# Fitting a minibinder to an arginine-rich surface

How does a small protein grip a surface crowded with arginines? Their side chains are long, flexible and positively charged, and a binder must compete with water for them. Here they belong to an aminodeoxyfutalosine deaminase/imidazolonepropionase-like composite domain-containing protein from Streptomycetaceae.

Target sequence: MLTLHRGAVDAVLVQDDRIAALGPAAELAAAHPGARVRDWPGGRITGGLVEPAAVELLERRYHPDPREGIGTAPRELPAGLSDPALGGSARRGLQALLARGVTAVVGPFTVPVVRTAVARSGLAVVAADAPFDRDSTVGGRADFAVFGPIGAADDHCLATVLAGRIVFRGRS

Starting binder, a helical design of 63 residues: MSKETRQLIKDAVEDGAEELSWNVEIRILELAGEDGESPEEITRELKEARETFRELVAERRRR

Folding the sequences together gives this model.
């Protein structure tokens, strides 16, 4: 499946799970008239961010389920939390990272259910010295984040894409 | 169900998904919570989203 993601200036052409092309939106649209189009008005397309504190956030903080009625802000990890509950917490923490336009995390993860959640998330695990702002590369996995226009609230992520799939969509 | 939730479901179906992923389901719960829904309403909305997804997948298979 061929999809053209169009931001305000730049676009990403995605073939299945891979980046087929990067460049100006008008040029890619003209070159690929048969591609399915996904528009992100005013969007700034990036390779997404690295979360360097992912081990702390996922293994040492509790991320509540909205159905608990206590909000979703991270909290102190409860004593005696079961492995299934910790796994659920980790998935919600990973969702919070996706919501910020994070496409990669720094490990290593030592808690088995957290390691499994990270592996299943599709997030890349990168070295601690990896650049915070990730680059997208042609032929690489279609990992990217679309941010709102400069001058809106900071860190307004419109979408996060991992392996060509939209895994987070913000409100518009 | 919010417009954003409907769009997430449509995106998944158009991308060829056979099931809603955990990250999409968590986002659906988050959107419902942001809209001020009670825990019970949030639970019901996730059930509705799953049903809507299944219907759209069935429709996709018939095309």
């Amino acid at each position: 499946m061929l999809t053209l993601h169009r931001g305000a200036v730049d676009a990403v052409l995605v073939q299945d799970d891979r980046i087929a092309a990067l460049g100006p939106a008008a040029e890619l649209a003209a070159a690929h008239p048969g591609a399915r189009v996904r528009d992100w008005p005013g969007g700034r397309i990036t390779g997404g961010l690295v979360e360097p504190a992912a081990v702390e956030l996922l293994e040492r903080r509790y991320h509540p389920d909205p159905r608990e009625g206590i909000g979703t802000a991270p909290r102190e990890l409860p004593a005696g939390l079961s492995d299934p509950a910790l796994g659920g917490s980790a998935r919600r923490g990973l969702q919070a990272l996706l919501a910020r336009g994070v496409t990669a995390v720094v490990g290593p993860f030592t808690v088995p259910v957290v390691r499994t959640a990270v592996a299943r998330s599709g997030l890349a695990v990168v070295a601690a010295d990896a650049p915070f702002d990730r680059d997208s590369t042609v032929g690489g996995r279609a990992d990217f984040a679309v941010f709102g226009p400069i001058g809106a609230a900071d860190d307004h992520c419109l979408a996060t894409v991992l392996a060509g799939r939209i895994v987070f969509r913000g409100r518009s | 169900m919010s417009k954003e939730t409907r769009q997430l479901i449509k995106d998944a179906v158009e991308d060829g998904a056979e099931e809603l992923s955990w990250n999409v389901e968590i986002r659906i719960l988050e959107l419902a919570g942001e809209d001020g829904e009670s825990p019970e309403e949030i639970t019901r909305e996730l059930k509705e989203a799953r049903e809507t997804f299944r219907e759209l997948v069935a429709e996709r298979r018939r095309r």

All structures and outcomes are computed rather than measured, with each swap's effect inferred from a model's assessment of the interface. Each mutant is built on, and compared with, the best design so far, called the baseline. Residues belong to the binder unless marked as the target's.

## The faces of helices 1 and 2

Q: Asp15 forms salt bridges with target Arg36 and Arg38, while Trp22 rests against target Arg91, Leu94 and Ser121. Does p.Asp15Val with p.Trp22Leu help or harm binding?

A: It harms predicted binding badly, leaving no reliable pose. Lost charge pairing could be responsible, though the swaps cannot be separated.

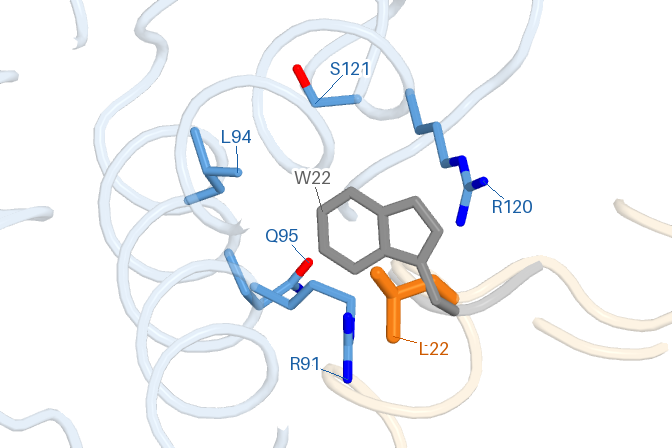
Overlay of p.Trp22Leu on the baseline pose, with the old side chain gray, the new one orange, and target residues including Arg91, Leu94 and Ser121 blue. Throughout, dashed lines are the polar contacts of just the one model drawn; the text goes by what most predictions agree on, which may be fewer bonds.

Q: Arg27 lies against target Phe168 and hydrogen-bonds to the backbone of target Arg169. Is p.Arg27Glu likely to hurt the interaction?

A: Yes, it is predicted to hurt. Glutamate still meets target Phe168 but cannot donate that hydrogen bond, and helix 1 loses contacts too. Negative charge apparently does not suit every position.

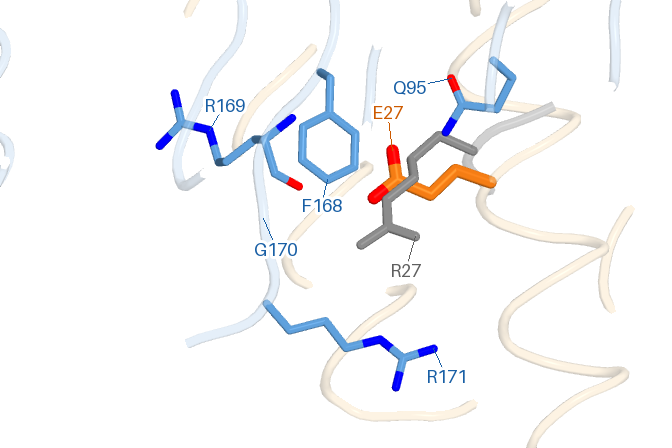
The p.Arg27Glu swap beside target Phe168, Arg169 and Arg171.

Q: Gln7 touches target Arg169, and Ile26 sits against target Arg91, Arg92 and Gln95. Which way does p.Gln7Leu with p.Ile26Asp shift affinity?

A: Downward, in the prediction. Leu7 keeps its partner, but Asp26 only grazes target Arg91 and Arg92, and Trp22 leaves target Leu94. Looser packing may explain the drop.

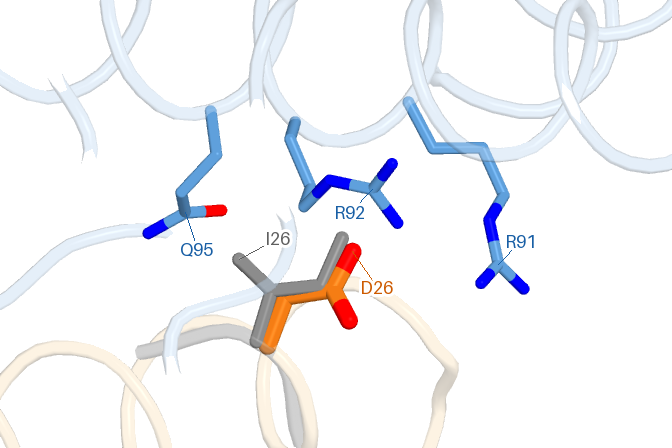
The p.Ile26Asp swap facing target Arg91, Arg92 and Gln95.

Q: Leu8 brushes target Arg169, and Glu34 forms a salt bridge with target Arg171. Does p.Leu8Ala with p.Glu34Ile help or harm?

A: It greatly harms modelled binding, and the binder's placement becomes uncertain. Removing the acid is one plausible cause, and shrinking Leu8 is another.

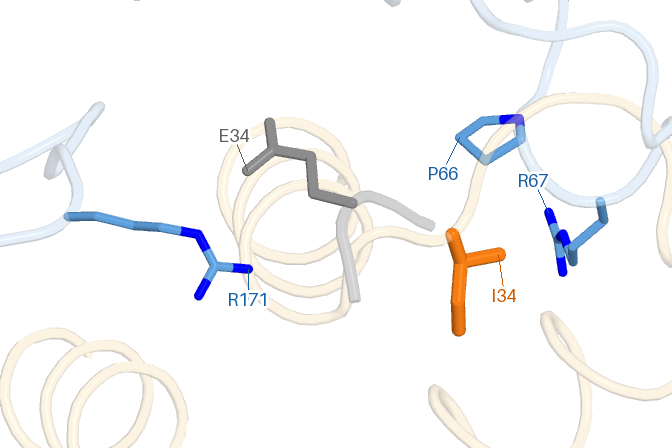
Overlay of p.Glu34Ile on the baseline pose near target Pro66, Arg67 and Arg171.

Q: Glu4 and Glu34 both pair with target Arg171. Is p.Glu4His with p.Glu34Leu likely to hurt?

A: Yes, expected binding weakens. His4 touches the arginine without a salt bridge, and Leu34 finds no lasting partner, suggesting that charge matters here.

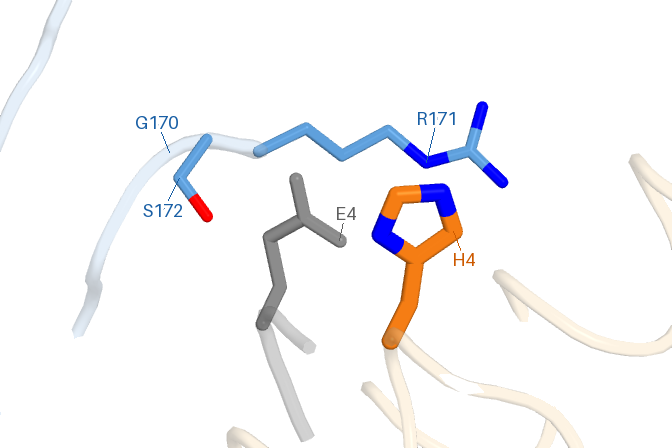
The p.Glu4His swap beside target Gly170, Arg171 and Ser172.

Q: Glu14 forms salt bridges with target Arg36 and Arg38. Which way does p.Glu14Trp move affinity?

A: Predicted affinity falls steeply, and no dependable pose emerges. This swap stands alone, so the loss traces to position 14, where a bulky neutral ring probably cannot replace the acid.

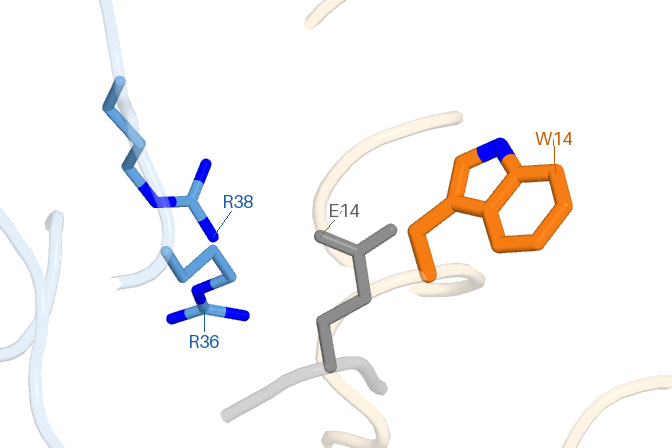
Overlay of p.Glu14Trp on the baseline pose near target Arg36 and Arg38.

## The target's C-terminal strand and its surroundings

Q: Leu8 lightly touches target Arg169, as Thr43 on helix 3 does target Arg67. Does p.Leu8Tyr with p.Thr43Arg help or harm?

A: It harms predicted binding. Yet Tyr8 adds packing and hydrogen bonds to the backbone of target Val167 and Phe168. Arg43 lies against target Arg67, so repulsion may outweigh those gains.

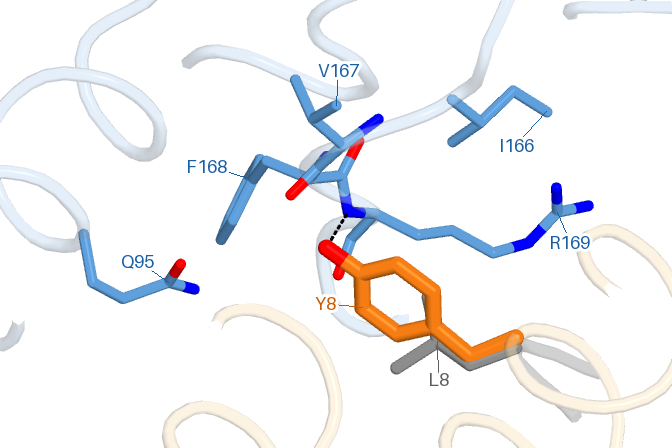
The p.Leu8Tyr swap along target Val167, Phe168 and Arg169.

Q: Asp11 bridges target Arg38 and Arg169, while Glu30 skims target Pro66 and Gln95. Is p.Asp11Lys with p.Glu30Tyr likely to hurt?

A: Yes, severely, according to the model, which finds no convincing pose. Placing lysine between arginines is the likelier problem, though tyrosine may contribute.

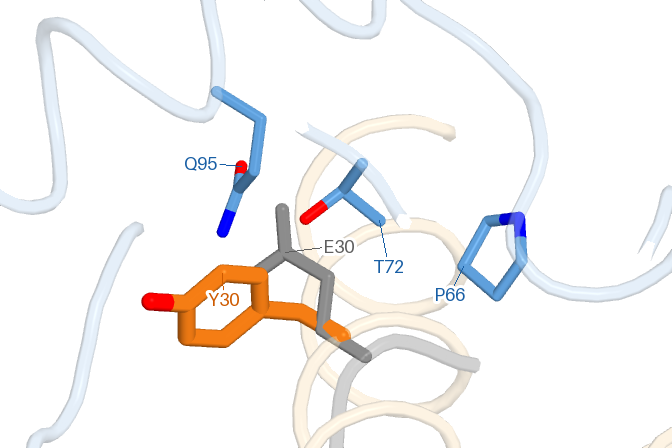
Overlay of p.Glu30Tyr on the baseline pose near target Pro66, Thr72 and Gln95.

Q: Trp22 and Ile26 cover the target helix bearing Arg91, Arg92, Leu94 and Gln95. Where does p.Trp22Pro with p.Ile26Asn send affinity?

A: Far downward in the prediction, with no trustworthy pose. Proline lacks a backbone amide hydrogen and may distort helix 2, but this pair does not isolate it.

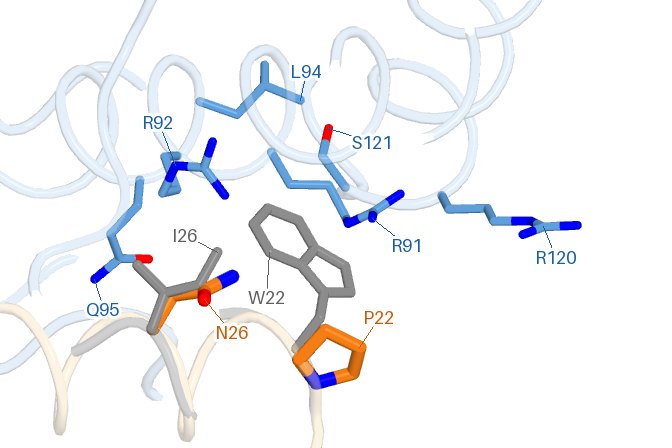
Overlay of p.Trp22Pro and p.Ile26Asn on the baseline pose near target Arg91, Leu94 and Gln95.

Q: Asp11 pairs with target Arg38 and Arg169, and Arg27 holds target Phe168 and the adjoining backbone. Does p.Asp11Lys with p.Arg27Pro help or harm?

A: It does great harm to computed binding, and the pose is unresolved. Either the charge reversal or a proline within the helix might suffice.

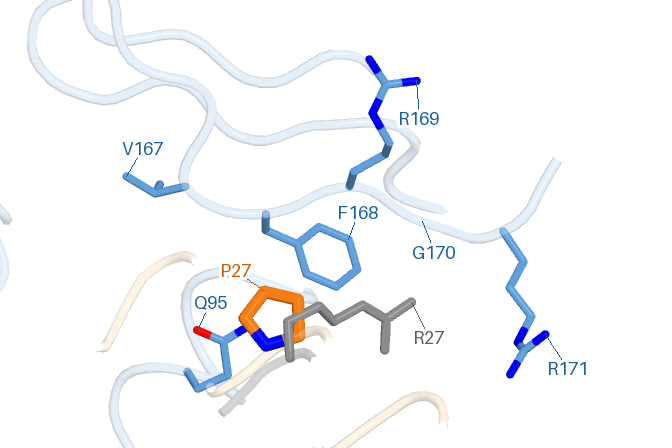
Overlay of p.Arg27Pro on the baseline pose near target Phe168 and Arg169.

Q: Asp15 pairs with target Arg36 and Arg38, and Asn23 hydrogen-bonds to the backbone of target Val167. Is p.Asp15Lys with p.Asn23Leu likely to hurt?

A: Yes, the predicted loss is large. The binder adopts a different pose, with Lys15 on target Phe132 and Leu23 on target Ala53, Glu56 and Leu57. Repulsion and a missing hydrogen bond probably disfavor the original fit.

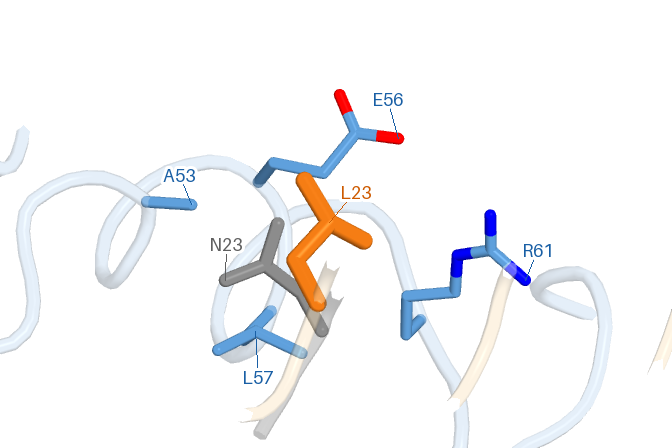
The p.Asn23Leu swap near target Ala53, Glu56 and Leu57, with the old binder laid onto the new pose.

## The target's tail and its Pro66 helix

Q: Gln7 leans on target Arg169, and Asp35 pairs with target Arg171. Which way does p.Gln7Met with p.Asp35Thr shift affinity?

A: Computed affinity drops. Met7 preserves its contact while Thr35 makes no stable one, which points tentatively to the lost salt bridge.

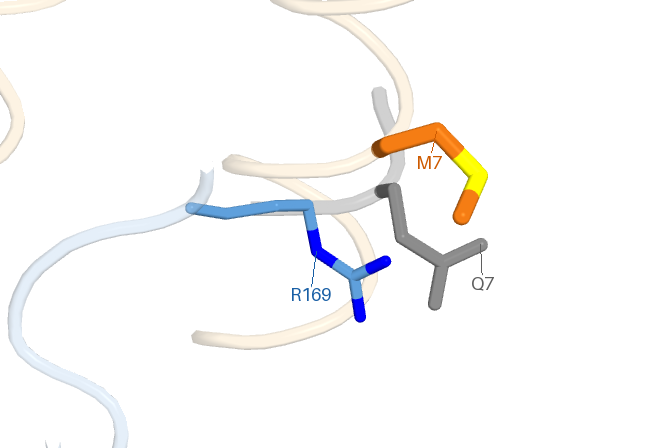
The p.Gln7Met swap beside target Arg169.

Q: Glu4 lies against target Arg171 in a salt bridge. Does p.Glu4Asp help or harm?

A: It helps predicted binding and joins the baseline. Asp4 keeps the bridge and adds hydrogen bonds to the side chain and backbone of target Ser172, although Leu31 loses its backbone hydrogen bond to target Arg171. The shorter acid seems to fit the target's tail better.

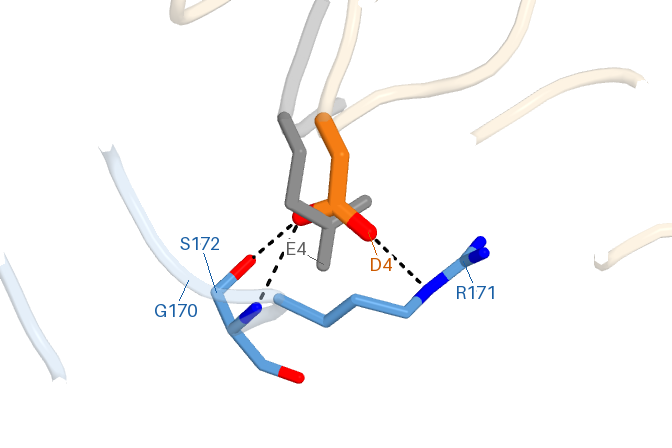
The p.Glu4Asp swap beside target Gly170, Arg171 and Ser172.

Q: Gln7 contacts target Arg169, and Ile42 rests on target Pro66 and Arg67. Is p.Gln7Leu with p.Ile42Trp likely to hurt?

A: Yes, modelled binding weakens. Both positions keep their partners and helix 1 gains contacts, but Leu29 loses target Pro66 and Arg67. The large ring may displace it, or losing Gln7 may carry its own cost.

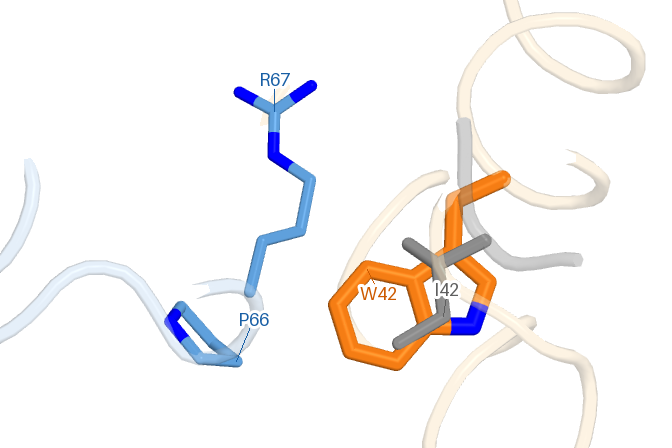
The p.Ile42Trp swap against target Pro66 and Arg67.

Q: Glu30 just reaches target Pro66 and Gln95, and Thr43 grazes target Arg67. Which way does p.Glu30Gln with p.Thr43Asp move affinity?

A: Upward, in the prediction, so both swaps carry forward. Gln30 remains a faint contact, while Asp43 forms a salt bridge with target Arg67. That bridge plausibly drives the gain, though neither swap is tested alone and contacts shift elsewhere.

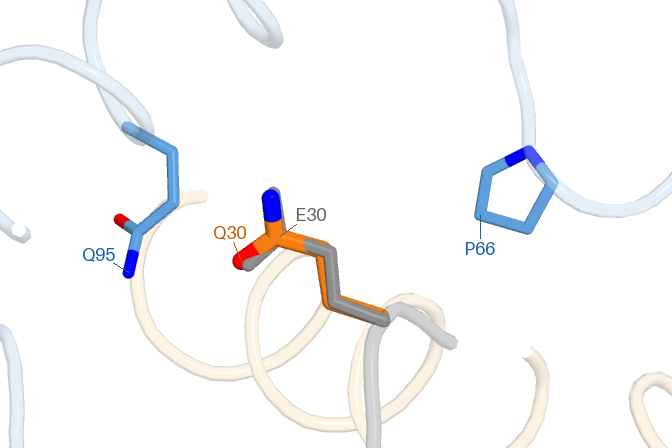
The p.Glu30Gln swap near target Pro66 and Gln95.

## The target's Arg91 helix and the interface edges

Q: Asp15 now engages target Arg36, Arg38, Arg165 and Ile166, while Trp22 meets target Arg91, Leu94, Arg120 and Ser121. Does p.Asp15Pro with p.Trp22Tyr help or harm?

A: It harms expected binding. Pro15 has no persistent partner, and Tyr22 retains only target Arg91. Proline removes an acid and may bend helix 1, where Gln7 and Asp11 also lose contacts.

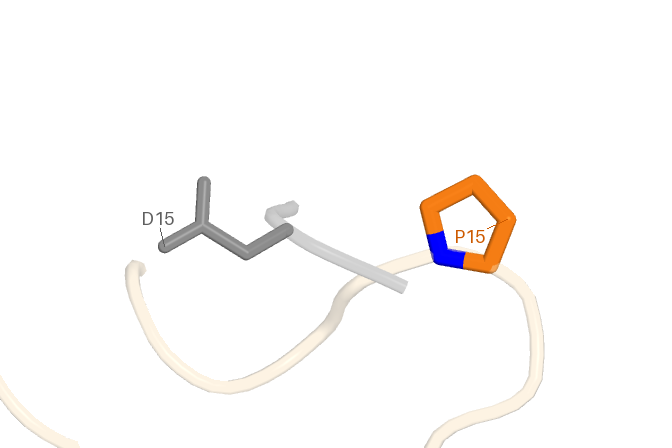
The p.Asp15Pro swap, with the old binder laid onto the new pose and no target residue close enough to draw.

Q: Ser2, in the opening loop, has no regular target partner, and Ile26 lies against target Arg91, Arg92 and Gln95. Is p.Ser2Asp with p.Ile26Asn likely to hurt?

A: No, it is predicted to help, and both swaps enter the baseline. Asn26 keeps the packing and hydrogen-bonds to the backbone of target Arg91. Asp2 brushes target Arg171, Asp4 loses its salt bridge there, and Leu8 settles onto target Ile166 and Val167. Credit is uncertain, but asparagine can donate a hydrogen bond where aspartate cannot. Its earlier poor showing probably reflects the accompanying proline.

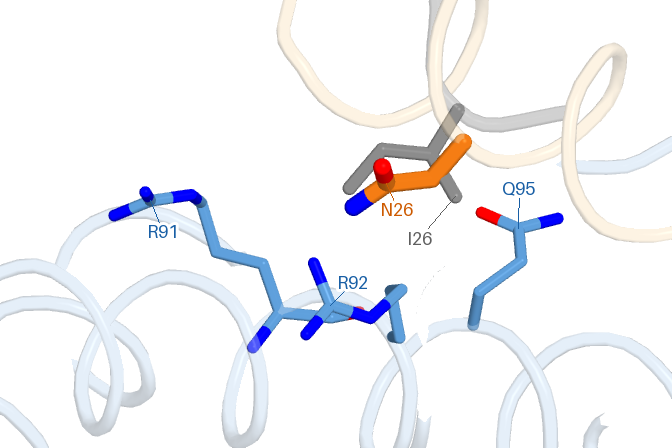
The p.Ile26Asn swap facing target Arg91, Arg92 and Gln95.

Q: Trp22 now spreads across target Arg91, Leu94, Gln95, Leu98 and Ser121. Which way does p.Trp22Thr shift affinity?

A: Neither way: predicted affinity is about the same, and the baseline stays. Thr22 hardly reaches target Arg91, and Asn26 loses its hydrogen bond. Asp15 regains a salt bridge with target Arg38, but the contacts do not fully explain the tolerance.

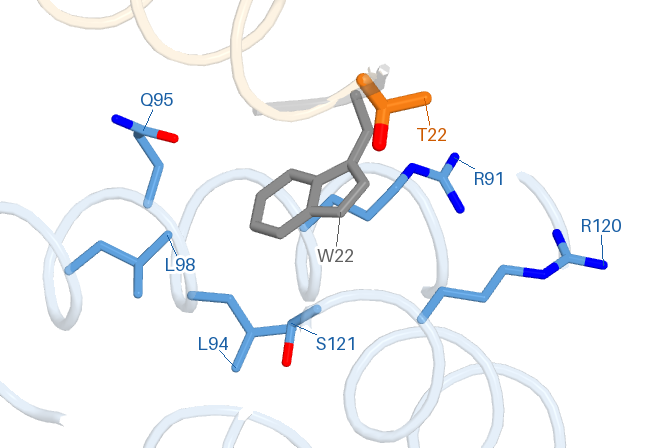
The p.Trp22Thr swap near target Arg91, Leu94, Leu98 and Ser121.

Q: Lys3 touches target Ser172, and Gly33 skirts target Pro66 and Thr72. Does p.Lys3Arg with p.Gly33Gln help or harm?

A: Neither, really. Modelled binding is similar, and neither swap is kept. Arg3 hydrogen-bonds to target Ser172 and Gln33 rests on target Thr72, contacts that may simply offset packing lost by Asn26 and Leu29.

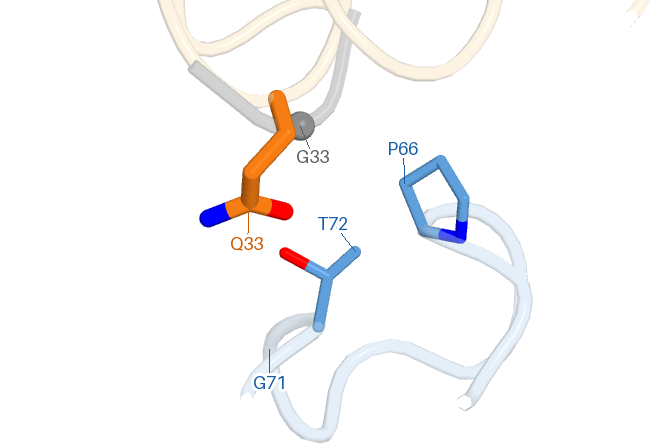
The p.Gly33Gln swap near target Pro66, Gly71 and Thr72.

## The whole interface

The best design carries p.Ser2Asp, p.Glu4Asp, p.Ile26Asn, p.Glu30Gln and p.Thr43Asp. Its interface is confidently modelled and predicted to be far better than the starting one.

Final sequence: MDKDTRQLIKDAVEDGAEELSWNVENRILQLAGEDGESPEEIDRELKEARETFRELVAERRRR

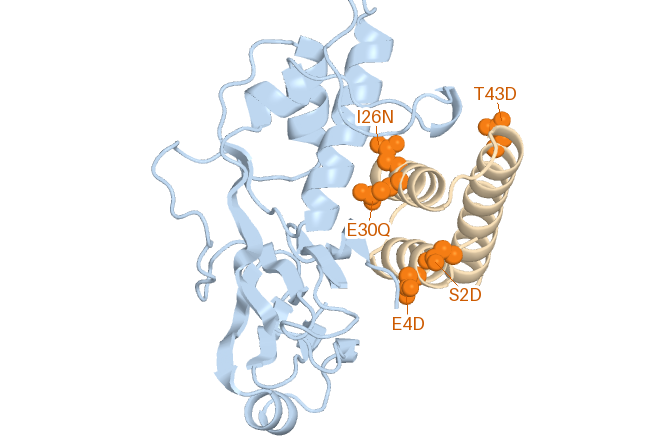
The final complex, with the target pale blue, the binder pale orange and side chains that differ from the start as orange spheres.

The predictions favor acids placed to meet particular arginines. Asp11, Glu14 and Asp15 face target Arg36, Arg38 and Arg169, with the cleanest evidence for Glu14. Glu34 and Asp35 pair with target Arg171, and Asp43 with target Arg67. At position 4, aspartate is favored over glutamate, apparently for its hydrogen bonds to the target's tail.

Between these acids, the favored design uses hydrogen-bond donors at Asn23, Asn26 and Arg27 to reach the target's backbone. Gln7, Leu8, Leu29 and Ile42 provide packing. Trp22 looks like an anchor, yet threonine does about as well in the final design.

The predictions argue against removing or reversing those paired acids, putting an acid at position 27, or introducing proline into the contacting helices, although much of that evidence comes from double swaps. Mutants with bulky rings at positions 8 or 42 also fare worse despite gaining contacts, so medium-sized hydrophobic side chains remain the favored choice there.